# Edits to a minibinder against a Streptomycetaceae Rieske domain-containing protein

Target, a Rieske domain-containing protein from Streptomycetaceae (possibly one domain of it): MGSIGTARLLICNGGESALELTVEPWAETHQLLPKQTWVVVTHSPAADGSWSGTLRKNQPLQVDHRPESITVWVNGNCFHLSDADENVIDSADWHCPAQGAFS

Starting minibinder, 92 residues: LSPEEERDIRFLAKILKRYVKRHRKRYGNGKNLKDAEETFNTVKNFAYNVKGDVRLASFVLYRAAEEVYKEYPGSQLIKYIYYKMREEVEAL

The two are predicted to dock like this:
């Protein structure tokens, strides 16, 4: 088993209004309330831990921000969404090697 | 169909259903070709990245689109995706 590529992104709603947060390509939508900080984690499907792929130019993550929404594009085969205290909000995978249990 | 193929088809059908429901919520019965094309490219690229084999990914997506189209025959989004995938599978 080779090295697992991991990417981690903190997203904080520093404003005073709720933001709609969507995780693509899974089309999962959540509401990020004012002052909440969430963490998105994804893992590279490549055995060498690289971030090859056609989504978002070989980057692990891309954030598209709009006034009332955030879209997080995830280039791995999984995502894990948690709050700042590591409470799980959502997760999914499709043949993610780092999950092991559900691929 | 292998068990893996059936699981992949069910997974992609679940994803496609989410996009179908979101498209109907946002656009109702209206046509939005740009959104349909963007959604098609998104799910196609997702399947290609995960499966790594164009023929297998196309087959799984085509079968998933067929299943979702049967369930949501009035969806302009899934109709677009299904016929695009039928065309692509036939060209392979």
């Amino acid at each position: 088993m080779g090295s697992i590529g991991t990417a981690r992104l903190l997203i904080c709603n520093g404003g005073e209004s709720a933001l709609e947060l969507t995780v693509e390509p899974w089309a999962e939508t959540h509401q990020l309330l004012p002052k909440q900080t969430w963490v998105v984690v994804t893992h590279s499907p490549a055995a060498d831990g690289s971030w090859s792929g056609t989504l978002r130019k070989n980057q692990p993550l891309q954030v598209d921000h709009r006034p009332e929404s955030i879209t997080v594009w995830v280039n791995g085969n999984c995502f894990h969404l948690s709050d700042a205290d590591e409470n799980v909000i959502d997760s999914a995978d499709w043949h993610c090697p780092a999950q092991g249990a559900f691929s | 169909l292998s068990p893996e193929e059936e699981r992949d088809i069910r997974f992609l059908a679940k994803i496609l259903k989410r996009y179908v429901k979101r498209h109907r919520k946002r656009y109702g019965n209206g046509k939005n070709l740009k959104d349909a094309e963007e959604t098609f490219n998104t799910v196609k690229n997702f399947a290609y990245n995960v499966k790594g084999d164009v023929r297998l990914a196309s087959f799984v997506l085509y079968r998933a689109a067929e299943e979702v189209y049967k369930e949501y025959p009035g969806s302009q989004l899934i109709k677009y995706i299904y016929y695009k995938m039928r065309e692509e599978v036939e060209a392979l």

The site combines target strand residues, including E24, A27, E28, W73 and W94, with the loop residues P25, W26, N77 and H95. It offers aromatic rings for packing and acidic side chains for salt bridges. Binder helix 1 runs from target H95 and W94, past W26, to E28 and E24, while helix 2 lies against target P25, W26, W73 and W94.

Every structure and binding outcome described here comes from computation rather than experiment.

## N45E/F46L

It seems that N45E/F46L, placed in the starting design, is unfavorable to predicted binding. On helix 2, binder N45 only grazes target T54 and L55, whereas E45 packs against L55. Binder L46 reaches target P25, W26 and W94 as F46 does, but neighboring A47 loses contact with target W94. Leucine may fill this ring-lined space less well than phenylalanine, although the pair does not separate the edits. The starting design remains the running best.

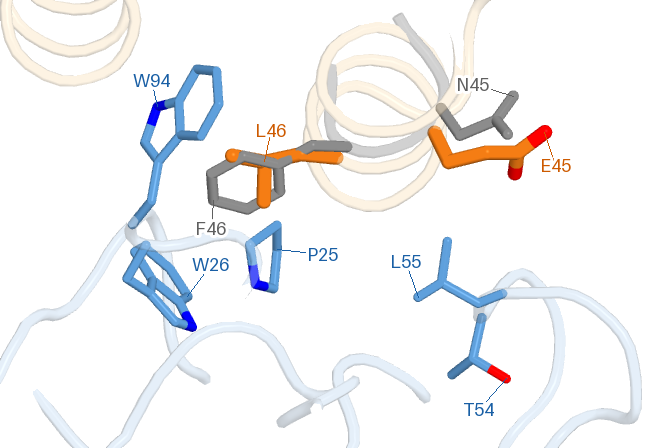
Binder edits N45E/F46L beside target P25, W26, T54, L55 and W94, with old side chains gray, new ones orange and target residues blue. Only one of the repeated predictions is pictured each time, with dashes for its possible hydrogen bonds; the text goes by what most predictions agree on, which may be fewer bonds.

## N45L

In summary, N45L is a neutral change in predicted binding. Leucine turns the glancing approach of binder N45 into packing against target L55. This added hydrophobic contact appears to count for little, and the edit is not kept.

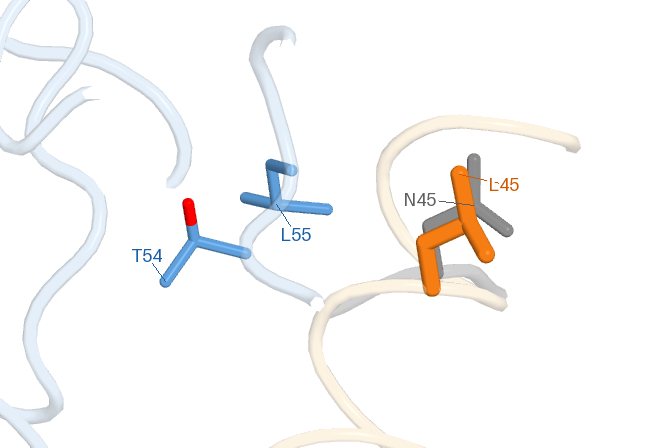
Binder edit N45L with target T54 and L55.

## F46M

The F46M variant is expected to bind less strongly. Binder M46 still meets target P25, W26 and W94. Elsewhere, binder N45 gains packing with target L55 and binder Y19 loses it with target E24. A flexible methionine is plausibly a poorer partner for proline and tryptophan rings than a flat, rigid phenyl group. Binder F46 stays.

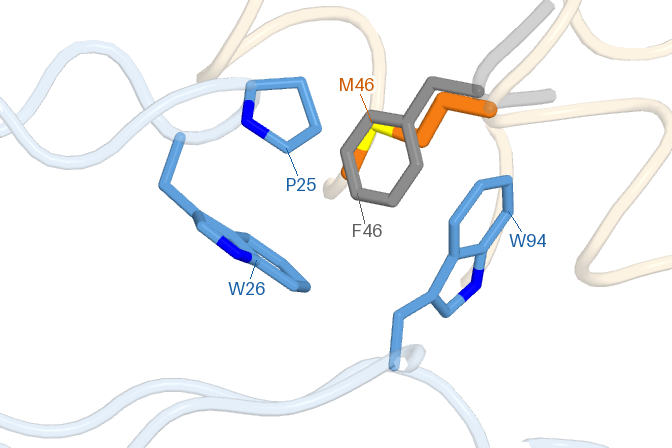
Binder edit F46M with target P25, W26 and W94.

## E4Q/K51L

With E4Q/K51L, predicted binding improves relative to the running best. On helix 1, binder Q4 keeps the packing of E4 against target H95 and adds a hydrogen bond to it. On helix 2, binder K51 hardly reaches target W94 and H95, whereas L51 rests on W94. Binder N45 also settles against target L55.

An amide can both donate and accept hydrogen bonds, and leucine suits a tryptophan ring, so either edit could account for the gain. Both enter the running best.

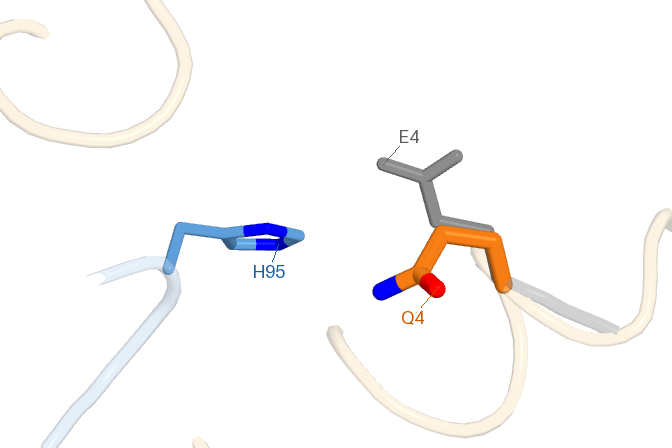
Binder edit E4Q with target H95.

## D8Q/R18I

The D8Q/R18I variant shows greatly reduced predicted binding. In helix 1 of the running best, D8 hydrogen-bonds to target W94 and H95. Binder R18 hydrogen-bonds to the backbone of target W26, lies along A27 and E28, and forms a salt bridge with E28.

The variant cannot be placed reliably on the target, so its contacts are unknown. Isoleucine cannot supply arginine's polar interactions, and glutamine changes both the reach and the charge of aspartate, so either loss may matter. Neither edit is kept.

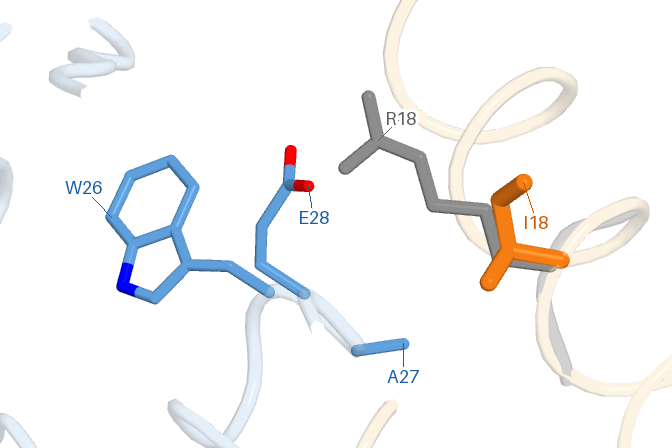
Binder edit R18I, with the variant laid onto the earlier design's pose, beside target W26, A27 and E28.

## D8Q/R18V

What D8Q/R18V produces is much weaker predicted binding, again without a dependable bound structure. Valine, like isoleucine, is branched and nonpolar, and cannot reproduce the bonds from binder R18 to target W26 and E28. Because this design also contains D8Q, it leaves open which position is responsible. The running best is unchanged.

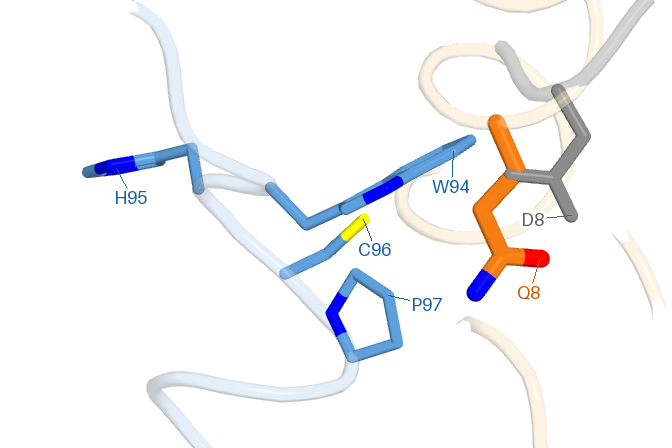
Binder edit D8Q with target W94, H95, C96 and P97.

## R18I/Y19L

Placed in the running best, R18I/Y19L seems highly unfavorable to predicted binding. Binder I18 retains only packing with target A27. Binder Y19 normally packs against target E24 and A27 and hydrogen-bonds to E24 and the P25 backbone, but L19 merely brushes A27. Binder T42 and N45 also lose their packing with target P25 and L55, respectively.

This acidic stretch, with its accessible backbone, probably needs long side chains that donate hydrogen bonds. The pair is dropped.

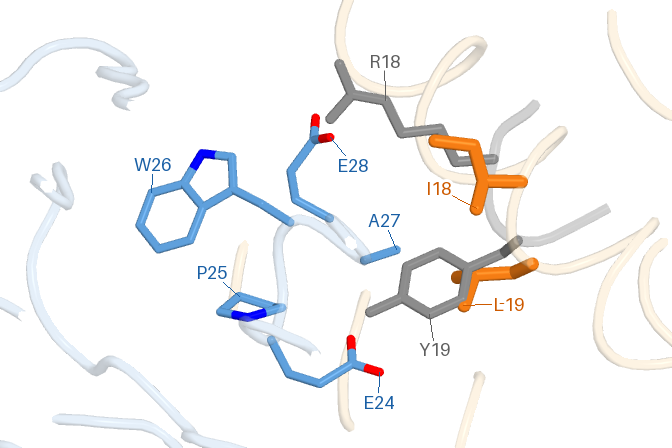
Binder edits R18I/Y19L with target E24, P25, W26, A27 and E28.

## F46L

On its own, F46L amounts to a setback in predicted binding. Binder L46 touches target P25, W26 and W94 just as F46 does, so the contact partners do not explain the decline. Together with F46M, the result suggests that hydrophobicity alone is insufficient and that the ring's shape matters. It could also account for the outcome of N45E/F46L. Phenylalanine is retained.

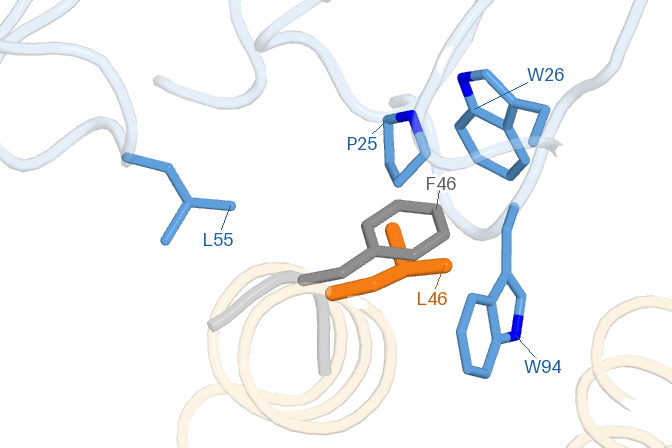
Binder edit F46L with target P25, W26, L55 and W94.

## L12A

The L12A variant is predicted to bind less strongly. On helix 1, binder A12 still contacts target W94, as L12 does, while binder T42 loses its packing with target P25. A methyl group presumably covers less of the tryptophan than leucine and may give less support to nearby binder side chains. The edit is not carried forward.

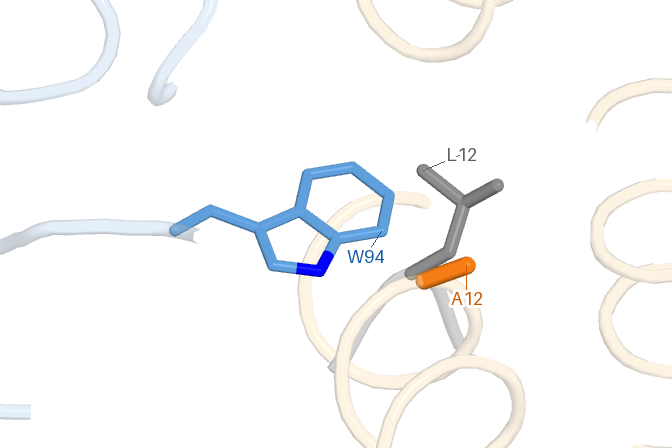
Binder edit L12A with target W94.

## R22A/V50T

Relative to the running best, modelled binding deteriorates with R22A/V50T. Shortening binder R22 on helix 1 removes its salt bridge with target E24 and leaves no lasting contact. On helix 2, binder T50 packs against target W94 and H95 as V50 does, but brings a hydroxyl in place of a methyl group. Binder T42 loses contact with target P25. Either the lost charge pair or the added polarity could be responsible, and both edits are discarded.

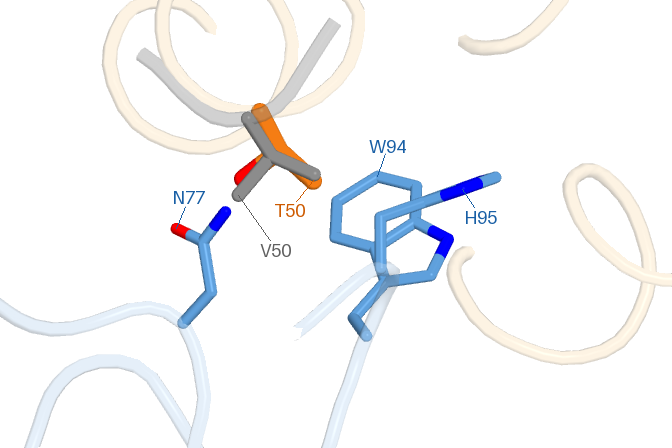
Binder edit V50T with target N77, W94 and H95.

## A36E/F59Y/Y80F

The A36E/F59Y/Y80F variant shows improved predicted binding. These binder positions lie on helices 2, 3 and 4, respectively, and none holds a stable contact with the target before or after the change. The contacts therefore do not explain the gain, and an effect on the binder's own fold is only a possibility. All three edits join E4Q/K51L in the running best.

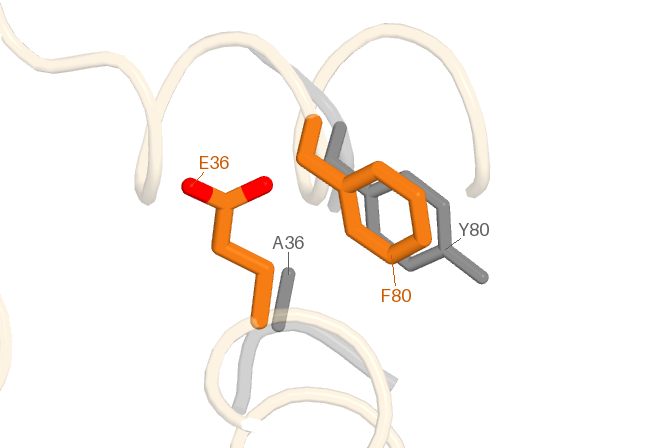
Binder edits A36E/Y80F, with no target residue close enough to be drawn.

## F46Y

What F46Y yields is far weaker computed binding. Binder Y46 keeps the packing against target P25, W26 and W94 and adds a hydrogen bond to W26. Binder A47 and V50 gain contacts with target W94 and N77, respectively, while binder R18 loses its packing with target A27.

The new contacts evidently do not make a better fit. The hydroxyl may crowd a snug space, or cost more to remove from water than its hydrogen bond repays. Binder F46 stays, having fared better than leucine, methionine and tyrosine.

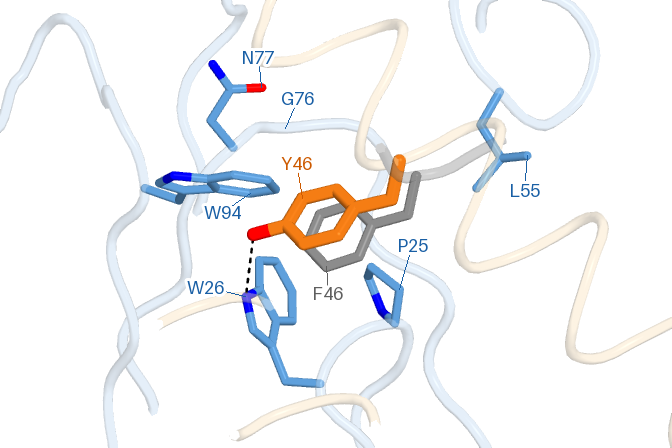
Binder edit F46Y with target P25, W26, L55, G76, N77 and W94.

## F11Y/Y19F/R22N

It seems that F11Y/Y19F/R22N, all on helix 1, is unfavorable to modelled binding. Binder Y11 preserves the packing of F11 against target W94 and adds hydrogen bonds to target W26 and the D93 backbone. Binder F19 lies against target E24, P25 and A27 but lacks the hydroxyl that bonds to E24 and P25. Binder N22 gives up the salt bridge with target E24 and only skims A27 and T29.

Elsewhere, binder D8 packs against target H95, and binder K25 gains a salt bridge with target E20. The losses around target E24 plausibly outweigh the additions, and the combination is not kept.

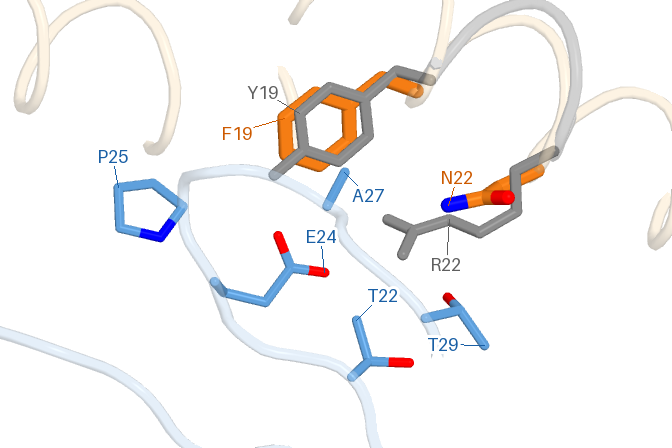
Binder edits Y19F/R22N with target T22, E24, P25, A27 and T29.

## L12Q/I15F

Overall, L12Q/I15F is a large setback in predicted binding. Both helix 1 positions keep their partners, binder Q12 against target W94 and binder F15 against target W26, while binder Y19 loses packing with target E24. These small changes hardly explain so large a decline. A polar amide may be poorly tolerated in the hydrophobic center, or the larger ring may crowd target W26. The running best stands.

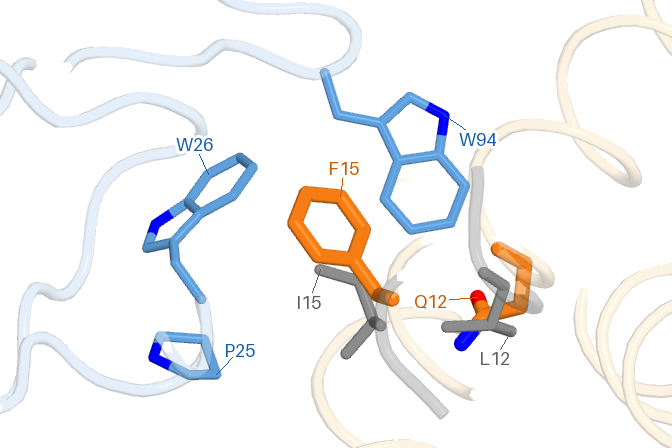
Binder edits L12Q/I15F with target P25, W26 and W94.

## R22F/N49V/V50K

The R22F/N49V/V50K variant is expected to bind much less strongly. Binder F22 loses the salt bridge with target E24 and finds no stable partner. On helix 2, binder V49, like N49, only grazes target G53, T54 and L55. Binder K50 hydrogen-bonds to target N77 and packs against N77 and W94, but lacks valine's contact with H95. Binder Q4 also loses its hydrogen bond to target H95. Losses at both ends of the site may contribute, and none of the edits is retained.

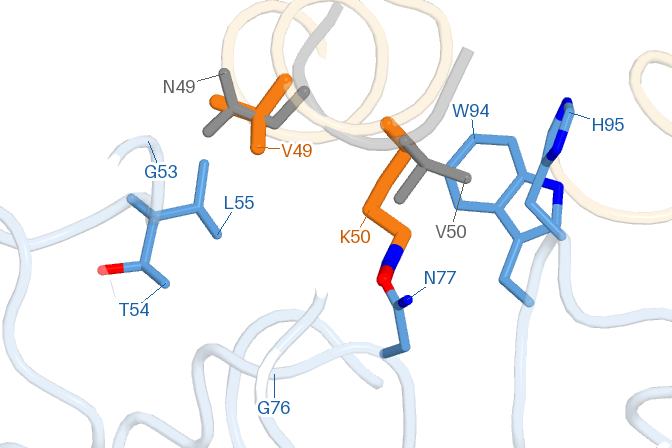
Binder edits N49V/V50K with target G53, T54, L55, G76, N77, W94 and H95.

## F11Y

With F11Y alone, predicted binding improves on the running best. Binder Y11 keeps the ring contact with target W94, extends its packing to W26 and D93, and hydrogen-bonds to W26 and the D93 backbone. Binder N45 gains packing with target T54.

The hydroxyl appears to find polar partners here without the penalty seen at binder position 46. The result also suggests that the decline with F11Y/Y19F/R22N comes from one or both of the other edits. F11Y enters the running best.

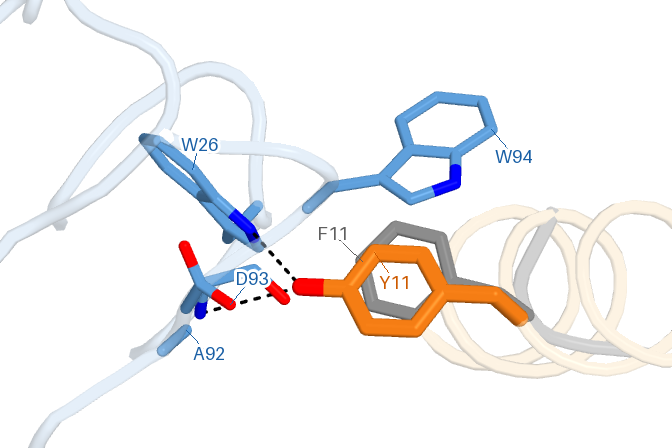
Binder edit F11Y with target W26, A92, D93 and W94.

## V50K

The V50K variant shows sharply reduced predicted binding. Binder K50 packs against target N77 and W94 and hydrogen-bonds to N77 and the W94 backbone, but gives up contact with H95. Binder Q4 again loses its hydrogen bond to target H95, and binder Y11 and N45 lose packing with target W26 and T54, respectively.

A long, charged side chain probably disturbs an arrangement that compact valine supports, which could also explain much of the R22F/N49V/V50K result. Binder V50 stays.

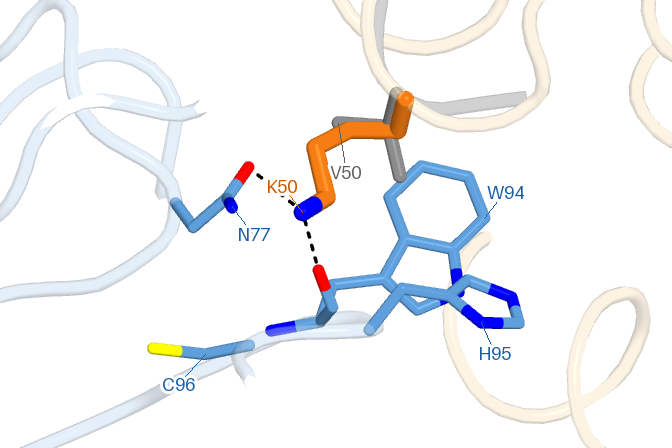
Binder edit V50K with target N77, W94, H95 and C96.

## The resulting design

The best design overall carries E4Q/F11Y/A36E/K51L/F59Y/Y80F. It is predicted to bind far better than the starting design, and its interface is modelled with confidence.

Final sequence: LSPQEERDIRYLAKILKRYVKRHRKRYGNGKNLKDEEETFNTVKNFAYNVLGDVRLASYVLYRAAEEVYKEYPGSQLIKFIYYKMREEVEAL

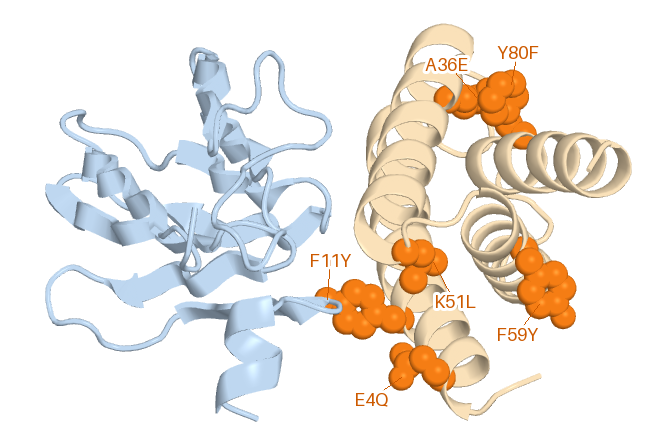
The whole final complex, with the target pale blue, the binder pale orange and the side chains that differ from the start as orange spheres.

## What this target wants from a binder

The predictions favor a closely fitted hydrophobic center over target P25, W26 and W94, built from binder L12, I15, F46 and V50. Single edits support phenylalanine at 46, leucine over alanine at 12, and valine over lysine at 50, while the evidence for I15 comes only from a pair. At binder position 11, tyrosine is favored, combining ring packing with hydrogen bonds to target W26 and D93.

On either side, the predictions favor matched polar groups. Binder Q4 and D8 hydrogen-bond to target H95, and D8 also to W94. Binder R18, Y19 and R22 supply positive charges and hydrogen-bond donors to target E24, E28 and the backbone between them. These preferences rest on combined edits, as do those for binder L51 against target W94 and for binder E36, Y59 and F80 outside the interface.

The predictions disfavor stripping away those polar side chains, shrinking binder L12, placing lysine at binder position 50, or replacing binder F46 with leucine, methionine or especially tyrosine. An added hydrogen bond appears to help only where the side chain that makes it also fits the surrounding packing.